# Reading an Interface Mutation by Mutation: A Three-Helix Minibinder on a Bacterial RNA Ligase Domain

The surface covered here belongs to an RNA ligase domain-containing protein from bacteria. It is a largely greasy sheet of strands, rimmed by charged and polar residues, with a loop along one edge and a stretch near the target's N-terminus along another. The binder is a 73-residue minibinder made of three helices. Structures and outcomes alike are computed: each verdict is a forecast of how binding changes, not a laboratory reading, and whether any of these designs truly binds is unknown.

Target sequence: MKEVIMIRKKIYPKTKRVGIERGVVTITEKLDGSNIGFFKLDGELIVATRNNIIKFSEIEEVRQILYKGMYEWLITSGDILKQQLLEKSGFFGEWLGMGKLKYKDLDKRVYMFAKANIDTELDIRKICYKNELFIYPFLNKEIPSFIGIVPIVKSYKNYPTIEELDNLYNIYKNDKERNVEGFIILQENHIKKYVRMKNGKLEPHKS

Starting binder, the first parent sequence: MLTLEQKAKKIAIYLAIGFFLYALDNDPSEEEYEQAIIEDAREFLRENPRFAGSGILEKIVEIYRENIRRILG

Here is the predicted structure of the unmutated complex.
């Protein structure tokens, strides 16, 4: 019997973040797209979106629930992605396939921000640029040419304060001269997000 | 053939992937995610009755909770 697509409605309420101050913290840009995950399990490419977990082998049957443009991208890229991922491994990232904000300096559809192992537990780790070709979840430690990495902004020895994040955001936004939605904060196996303030106040932001 | 625990573990990992994607957009408190864990597992079994059985809900919840704890810190 095949395990077919599980469709899952979002049931969690929105809440405020609770900070944790342990370990090295890496700050990446939060791209204004849709969250996505890609994993290899039992030789199958698993595609996770906000509301669905889908098998690549079954995308024709579920074309209508994929993000816009994703079916065509998977037809072009999915077999190579499946081949390159390590078993029980994968990554989380942003899907930029649909015209919300334009990123003049980004040319790919998928940008990863965390790697994951899904053997006995879901073990999520930050993506590290230094020597990351050897720690990425891909065969031969090589990122497929159609997969990007979210822009890495800065690292801290300890969890930064809100004031430090606000200052970093203003510097980064001015340097980029484009819309910057906010940051993703990566600390060991813990990932949170910082959303840009609107009119000087923190808001869970626009998308 | 998978044991009860092996089945529950696979289900719990799938649920944890979904929870992680949810948590990126939200910031659930420990109280809020605890209730959601149980309801997520119940809904999964309701939608997939072939996995229903004695003891599997409790096993799924146990493993799922541990994965969520690791995600939230």
């Amino acid at each position: 019997m095949k395990e077919v697509i599980m469709i899952r409605k979002k049931i969690y309420p929105k809440t405020k973040r609770v900070g944790i101050e342990r370990g090295v913290v890496t700050i990446t840009e939060k791209l204004d797209g849709s969250n996505i995950g890609f994993f290899k399990l039992d030789g199958e490419l698993i595609v996770a979106t906000r509301n669905n977990i889908i098998k690549f082998s079954e995308i024709e049957e579920v074309r209508q629930i994929l993000y816009k443009g994703m079916y065509e991208w998977l037809i072009t890229s999915g077999d190579i992605l499946k081949q390159q991922l390590l078993e029980k491994s994968g990554f989380f990232g942003e899907w930029l396939g649909m015209g919300k904000l334009k990123y003049k300096d980004l040319d790919k559809r998928v940008y990863m921000f965390a790697k994951a192992n899904i053997d006995t537990e879901l073990d999520i780790r930050k993506i590290c640029y230094k020597n990351e070709l050897f720690i990425y979840p891909f065969l031969n430690k090589e990122i497929p040419s159609f997969i990007g990495i979210v822009p890495i902004v800065k690292s801290y020895k300890n969890y930064p304060t809100i004031e430090e994040l606000d200052n970093l955001y203003n510097i980064y936004k001015n340097d980029k001269e484009r819309n910057v939605e906010g940051f993703i904060i990566l600390q060991e196996n813990h990932i949170k997000k910082y959303v840009r303030m609107k009119n000087g106040k923190l808001e869970p932001h626009k998308s | 053939m998978l044991t009860l625990e092996q089945k529950a573990k696979k289900i719990a990992i799938y649920l944890a992937i979904g929870f992680f994607l949810y948590a990126l957009d939200n910031d659930p408190s420990e109280e809020e995610y605890e209730q959601a864990i149980i309801e997520d597992a119940r809904e999964f079994l309701r939608e997939n009755p072939r996995f229903a059985g004695s003891g599997i809900l409790e096993k799924i919840v146990e493993i799922y909770r541990e994965n969520i704890r690791r995600i939230l810190g």

In the starting model, helix 1 of the binder does most of the work. Its I17, F20, L21 and L24 lie over target residues that include F39, A48, F92, F113 and I124, while Y14 reaches the target's L41 and I53. Binder K10 and D25 form salt bridges with target D42 and R50. Helix 2 leans on the target's N-terminal stretch around M6, R8 and Y12, and helix 3 meets the loop holding E121 and L122. Every variant below is compared with the parent sequence of the moment, which changes only when a variant is predicted to be better.

## 1. I17→F, L21→F, V61→M

Two mutations enlarge side chains in the middle of helix 1, and the third sits on helix 3. This variant is flagged for a possible affinity loss, by prediction, and the parent sequence stays. In the parent, I17 packs against the target's F39, F92 and L122, and L21 against N35, A48, T49 and F92. V61 has no steady contact. The model offers no reliable placement for the replacements. A plausible reason is size: two phenylalanines may be too bulky for a surface already filled by aliphatic side chains.

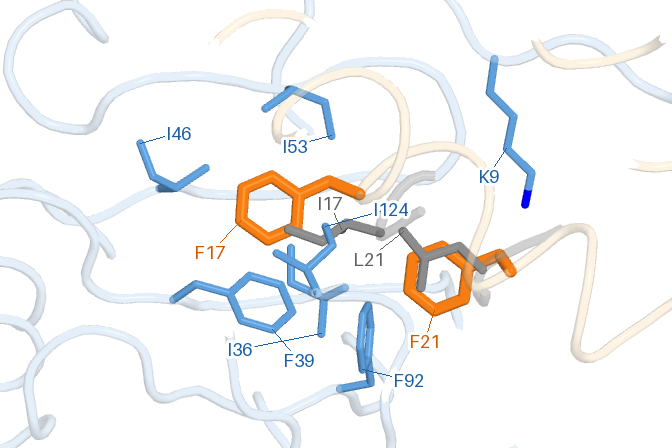
Close-up of binder mutations I17→F and L21→F, with the old side chains in gray, the new ones in orange and target residues, including F39, I53, F92 and I124, in blue. Here and below, any dashes link polar atoms that lie close in one sampled model; the discussion ignores those that don't recur across predictions.

## 2. Y14→V, F44→R, R70→V

One mutation falls on each helix. The modelled comparison with the parent sequence comes out worse, and none of the three is kept. Y14 packs on the target's L41 and I53, F44 on M6, and R70 both packs on E121 and forms a salt bridge with it. The variant's own pose is too uncertain to read. Still, valine cannot carry a charge, so losing the R70 salt bridge probably contributes, though the three changes cannot be separated.

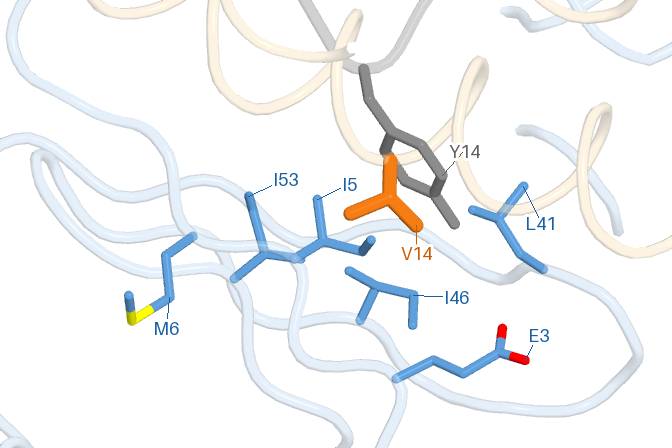
Close-up of binder mutation Y14→V, with target residues including L41, I46 and I53.

## 3. G18→L, Y33→K, N67→Q

The mutations fall on helices 1, 2 and 3 in turn. On the matter of this trio, binding is predicted to improve, and all three mutations pass into the new parent sequence. G18 has only a faint contact with the target's R8, whereas L18 packs on N51, N52 and I53. Q67 keeps the side-chain hydrogen bond to the backbone of L122 and adds packing on E121. Residue 33 touches nothing steadily before or after. The whole pose also shifts, so credit stays shared; the likeliest contribution is the new side-chain surface that leucine supplies where glycine has none.

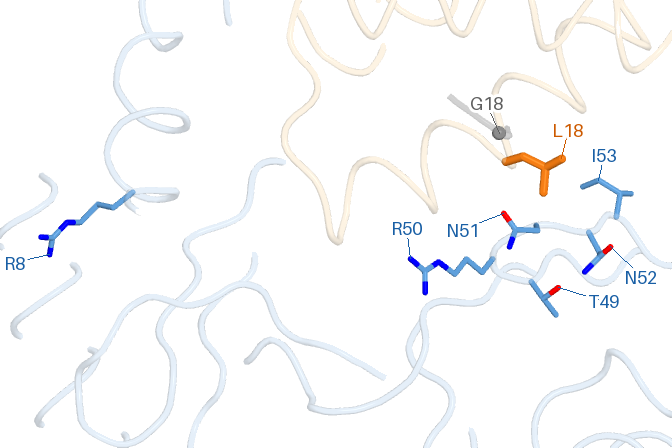
Close-up of binder mutation G18→L, with target residues including R50, N51, N52 and I53.

## 4. K9→L, F20→W, D27→N

Two mutations sit on helix 1 and one in the loop after it. For this mutant, target binding is predicted to be strongly diminished, and the parent sequence is unchanged. F20 packs on the target's F92 and I124; K9 and D27 only graze T120 and K14. No dependable pose exists for the variant. Since F20 has the only substantial contact of the three, the larger tryptophan may fit poorly there, but this is a guess about one member of a group.

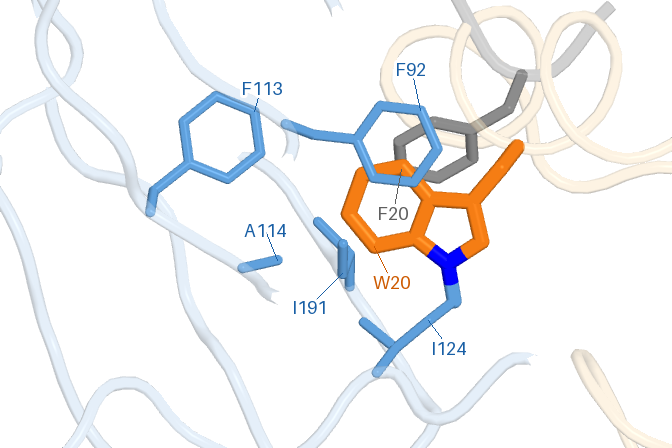
Close-up of binder mutation F20→W, with target residues including F92, F113, I124 and I191.

## 5. A16→H, D25→Q, Q67→V

Here two helix 1 residues change along with the recently introduced Q67. Set against the parent sequence, the variant is judged far worse by the model, and it is dropped. A16 lightly touches the target's L122, D25 hydrogen-bonds to N35, and Q67 combines packing on E121 with a hydrogen bond to the backbone of L122. The new contacts cannot be read with confidence. Valine's side chain has no hydrogen-bonding group, so the Q67 bond is presumably lost.

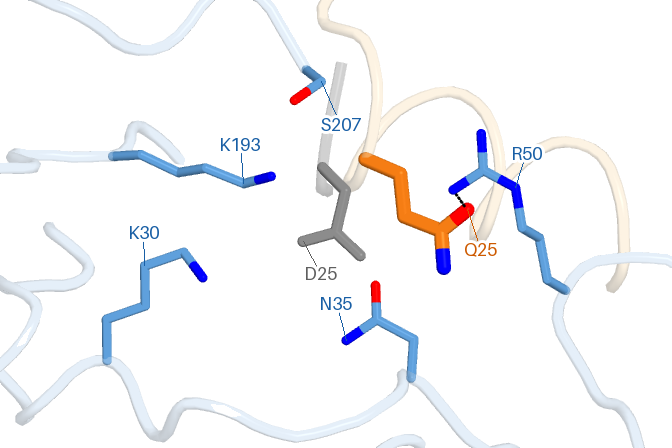
Close-up of binder mutation D25→Q, with target residues including K30, N35, R50 and K193.

## 6. I17→W, L18→Y, I71→F

All three mutations place aromatic rings where aliphatic side chains stand. The flag is for a possible affinity loss, and a large one in prediction; the parent sequence holds. I17 now packs on the target's F39, I53, F92 and L122, L18 on N51, N52 and I53, and I71 on L122 and I124. The variant has no trustworthy pose. The shared feature is added bulk, which probably strains a closely packed interface.

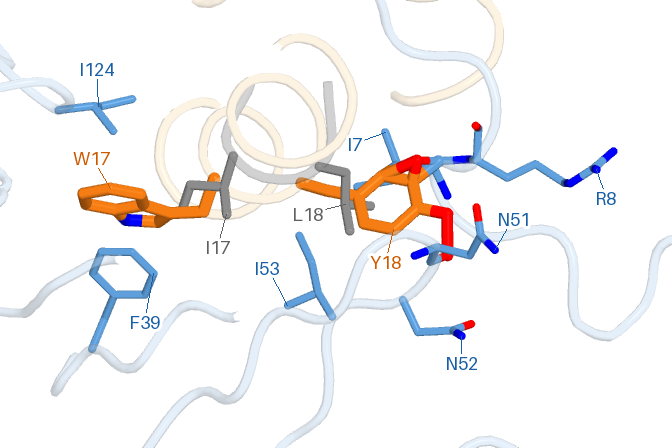
Close-up of binder mutations I17→W and L18→Y, with target residues including F39, N51, N52 and I53.

## 7. A16→P, F20→L, L24→F

These mutations run along helix 1. The modelled variant ranks far worse than the parent sequence, which therefore stands. A16 only brushes the target's L122. F20 packs on F92 and I124, while L24 packs on N35 and F113 and offers a backbone hydrogen bond to K193. The replacements have no settled placement. Proline is the likeliest culprit, because it commonly disrupts a helix when placed inside one, though the other two changes may matter as well.

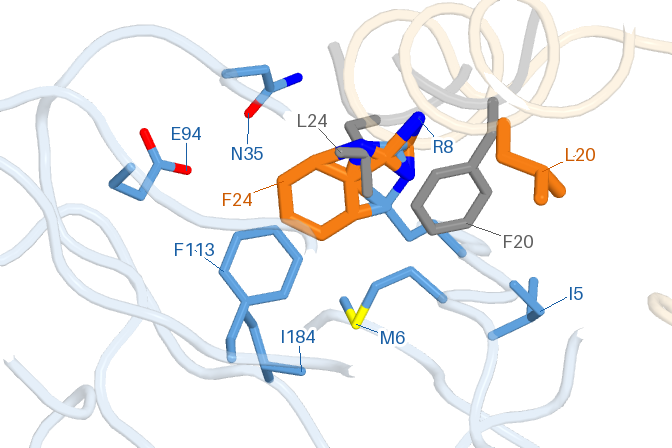
Close-up of binder mutations L24→F and F20→L, with target residues including N35, F113 and I184.

## 8. Y14→Q, A23→V

Both mutations are on helix 1. On the matter of this pair, binding is predicted to suffer, and the parent sequence is retained. Y14 again packs on the target's L41 and I53, while A23 has no steady contact. The model does not resolve how the variant sits. Glutamine is polar and lacks an aromatic ring, so it is probably a weaker partner for two greasy residues.

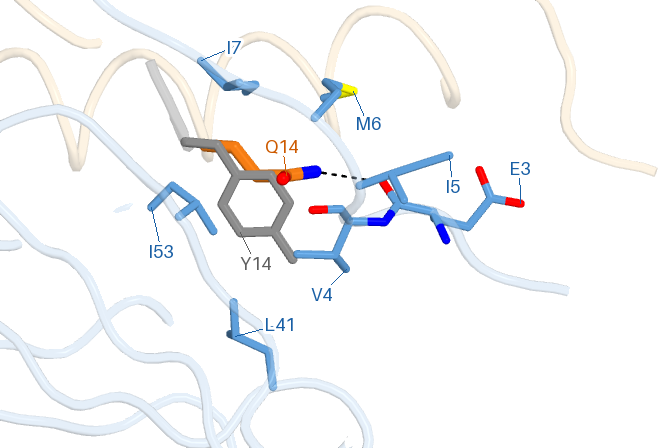
Close-up of binder mutation Y14→Q, with target residues including M6, L41 and I53.

## 9. K9→Y, L18→Y, F20→W

Three aromatic side chains enter helix 1 together, two of them already seen in other company: L18→Y and F20→W. For this mutant, target binding is expected to be greatly diminished, and nothing is carried forward. K9 barely meets the target's T120, L18 packs on N51, N52 and I53, and F20 on F92 and I124. Once more the pose is unreliable. Excess bulk is a reasonable suspicion, but no mutation here is tested alone.

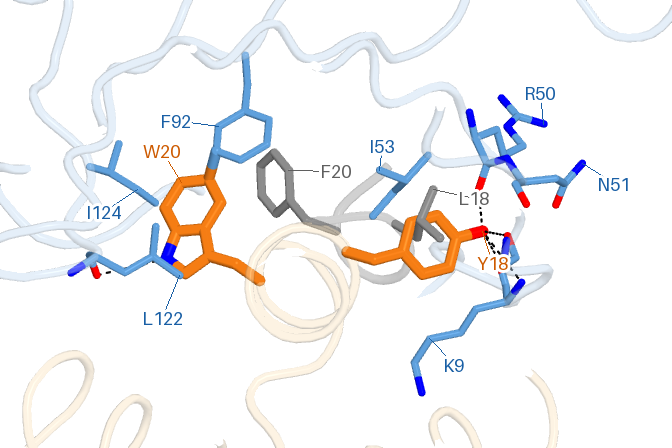
Close-up of binder mutations L18→Y and F20→W, with target residues including N51, I53, F92 and I124.

## 10. F20→V, A36→M

One mutation trims a helix 1 side chain; the other extends a helix 2 side chain. Against the parent sequence, the variant's predicted binding is judged better, and both mutations are kept. V20 still packs on the target's F92 and I124 despite its smaller size. M36 gains packing on Y12, where A36 has no steady contact. The pose shifts too: binder L15 and L18 now pack on M6, and A16 packs on L122. Perhaps the smaller residue 20 lets the helix sit better, but the pair cannot be split.

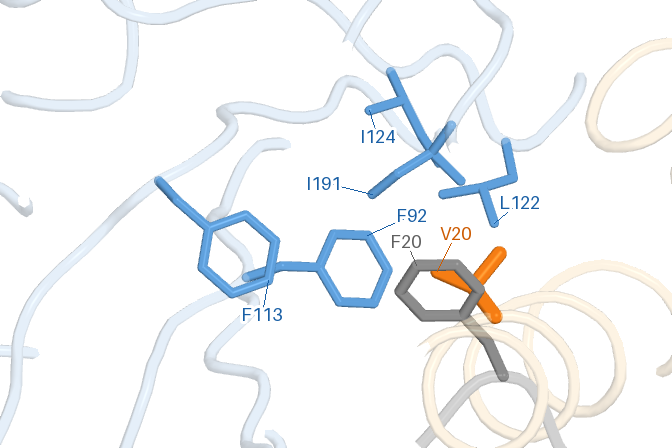
Close-up of binder mutation F20→V, with target residues including F92, F113, I124 and I191.

## 11. I17→H, N26→I

The first mutation is on helix 1, the second in the following loop. This one is flagged for a possible affinity loss, predicted to be large, so the parent sequence remains. I17 packs on the target's F39, I53, F92 and L122; N26 lightly touches P13, K14, K16 and K193. The variant's contacts are not clearly modelled. Histidine is more polar than isoleucine and likely suits that greasy patch less well.

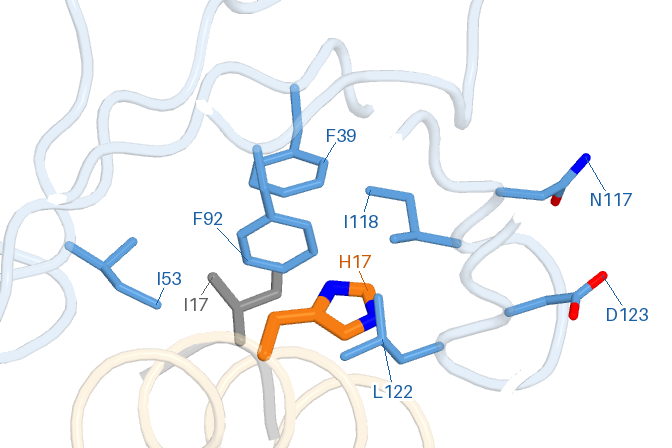
Close-up of binder mutation I17→H, the variant laid onto the earlier design's pose, with target residues including F39, I53, F92 and L122.

## 12. M36→F, E43→D, I71→H

Two mutations lie on helix 2 and one on helix 3. The computed ranking against the parent sequence is far worse, and all three are discarded. This time the contacts can be read. F36 loses the packing on the target's Y12, and D43 loses a slight touch on M6 and I7. H71 keeps I124 but gives up L122 and a backbone-to-backbone hydrogen bond with I191. Binder I13, A16 and D40 also lose packing on E121, L122 and M6. Polar histidine probably replaces greasy isoleucine poorly, though the damage is spread widely.

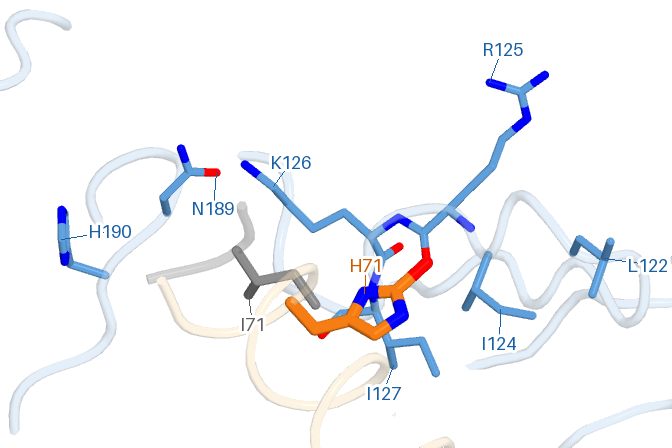
Close-up of binder mutation I71→H, with target residues including L122, I124, N189 and H190.

## 13. D40→N, E43→K, I60→T

Helix 2 gives up two acidic residues, and helix 3 swaps a greasy residue for a polar one. On the matter of this set, binding is predicted to improve, and the three mutations join the parent sequence. Yet D40 loses its salt bridge with the target's R8 and its packing on M6, and none of the three new residues makes a steady contact. The gains appear elsewhere as the pose shifts: the backbones of binder A23 and N26 hydrogen-bond to K193, and that of L24 to K30. Packing of L15 and L18 on M6, and of D27 on K16, disappears. The local contacts do not explain the result.

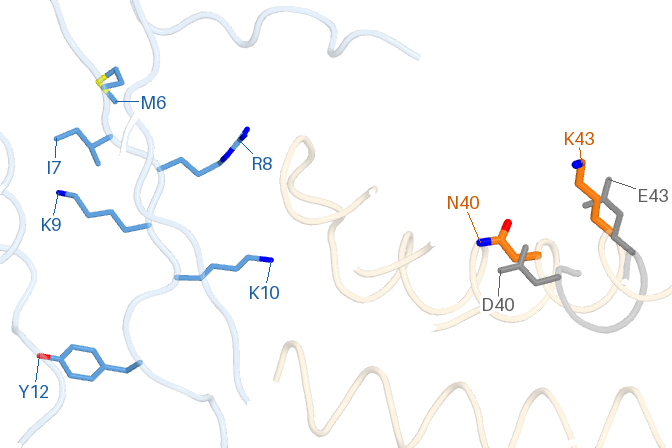
Close-up of binder mutations D40→N and E43→K, with target residues including M6, R8, K9 and Y12.

## 14. K9→E, D25→F, L72→V

Two mutations are on helix 1, and one is near the end of helix 3. For this mutant, target binding is predicted to be severely diminished, and the parent sequence stays. D25 has salt bridges with the target's K30 and R50 and a hydrogen bond to N35; F25 instead packs on N35 and F113. V72 lacks the backbone hydrogen bond to K192 that L72 makes, and E9 has no steady contact. Binder I13 and A16 lose packing on the loop at T120, E121 and L122. Swapping a charged partner of two basic residues for a neutral ring is a likely part of the cost.

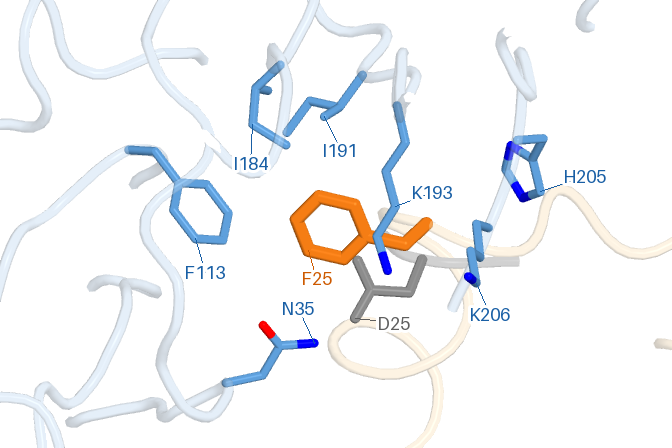
Close-up of binder mutation D25→F, the old binder laid onto the new pose, with target residues including N35, F113, I191 and K193.

## 15. A23→L, D25→N, D27→K

The mutations cluster at the end of helix 1 and in the loop beyond. Compared with the parent sequence, this variant is judged far worse in the model, and it is set aside. The A23 backbone hydrogen-bonds to the target's K193, D25 holds K30, R50 and N35, and D27 forms a salt bridge with the target's K10. The variant's pose is not dependable. By simple charge, removing one acid and reversing another beside basic residues should be unfavorable.

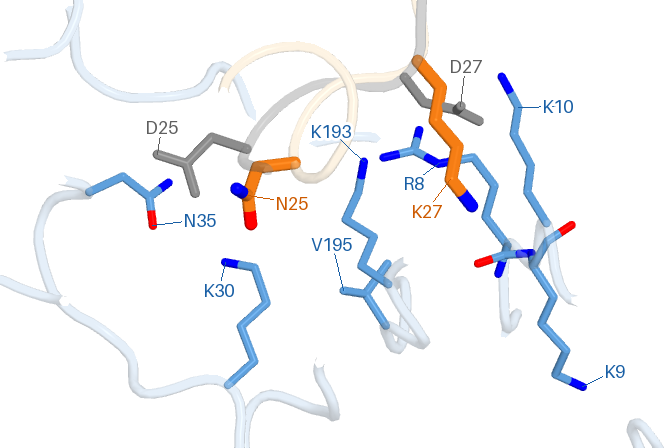
Close-up of binder mutations D25→N and D27→K, the variant laid onto the earlier design's pose, with target residues including K10, K30, N35 and K193.

## 16. L18→K, L21→F, K33→Y

Two helix 1 mutations accompany a return to tyrosine at 33. The flag is for a possible affinity loss, as predicted, and the parent sequence is kept. K18 packs on the target's N51 and I53 and hydrogen-bonds to the backbone of N51, but loses N52. F21 keeps all of L21's partners and adds R50. Residue 33 remains without steady contact. Elsewhere, binder D25 gains a salt bridge with K193, while I13 loses T120, V20 loses I124 and the A23 backbone loses K193. The new contacts at 18 and 21 evidently do not compensate; the contacts alone do not show why.

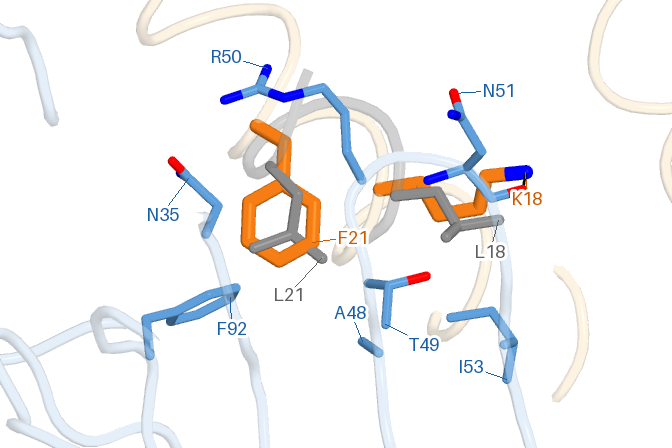
Close-up of binder mutations L21→F and L18→K, with target residues including N35, R50, N51, I53 and F92.

## 17. L18→R, L24→Q, L72→V

Three leucines change, two on helix 1 and one on helix 3. The prediction places this variant far worse than the parent sequence, which is left as it is. R18 hydrogen-bonds to the backbone of the target's R50 and packs on R50, N51 and I53, losing N52. Q24 keeps N35 and F113 but loses I191, and its backbone hydrogen bond moves from K30 to K193. V72 again lacks the backbone bond to K192. The loss of greasy surface at 24 probably hurts, though the other changes share the blame.

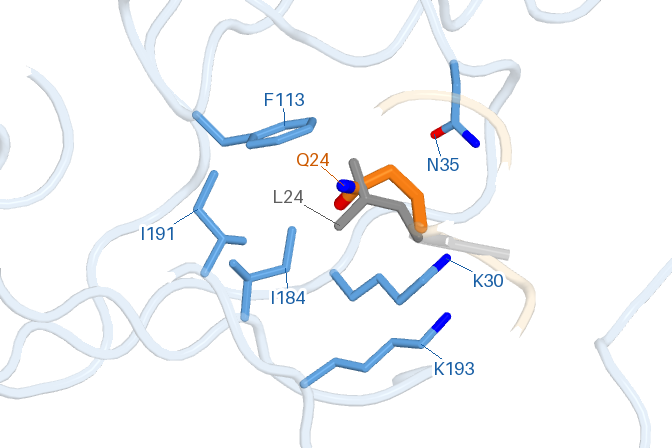
Close-up of binder mutation L24→Q, with target residues including K30, N35, F113 and I191.

## The overall best design

The best design is the parent sequence left by variant 13. It carries G18→L, F20→V, Y33→K, A36→M, D40→N, E43→K, I60→T and N67→Q, and is predicted to bind far better than the start.

Final binder: MLTLEQKAKKIAIYLAILFVLYALDNDPSEEEKEQMIIENARKFLRENPRFAGSGILEKTVEIYREQIRRILG

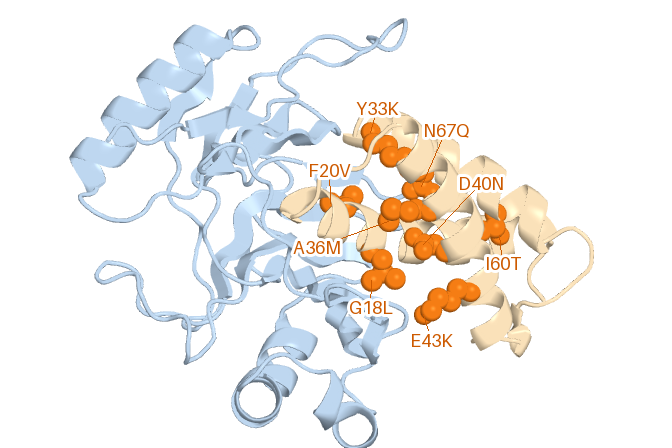
The whole final complex, with the target in pale blue, the binder in pale orange and the side chains that differ from the start as orange spheres.

## What this target wants from a binder

The predictions favor a helix 1 with a fitted, mostly aliphatic face. Isoleucine at 17 and leucine at 21 lie over the target's F39, A48 and F92, and every variant that changes either is predicted to be worse. Leucine at 18 covers N51, N52 and I53; variants with tyrosine, lysine or arginine there all fall behind. At 20, valine appears in a better variant, while those with tryptophan or leucine do poorly, so size alone is no safe rule. Tyrosine at 14 suits L41 and I53 better than valine or glutamine appears to, and leucine at 24 is likewise best left alone.

Charge matters at the rim. Aspartate at 25 faces the target's K30 and R50, and the variants with glutamine, asparagine or phenylalanine there are all predicted to be far worse. Aspartate at 27, near the target's K10, also looks worth keeping. On helix 3, the predictions favor glutamine at 67 for the loop at E121 and L122, isoleucine at 71, and leucine at 72.

Helix 2 seems less decisive: in the final model it holds no steady contact with the target, even though changes there accompany two of the improvements. The things to avoid are extra aromatic bulk on helix 1, polar replacements in its greasy face, and loss of the acids near the basic rim. Because every variant combines mutations, these are leanings rather than proofs, and testing single mutations would be the way to separate them.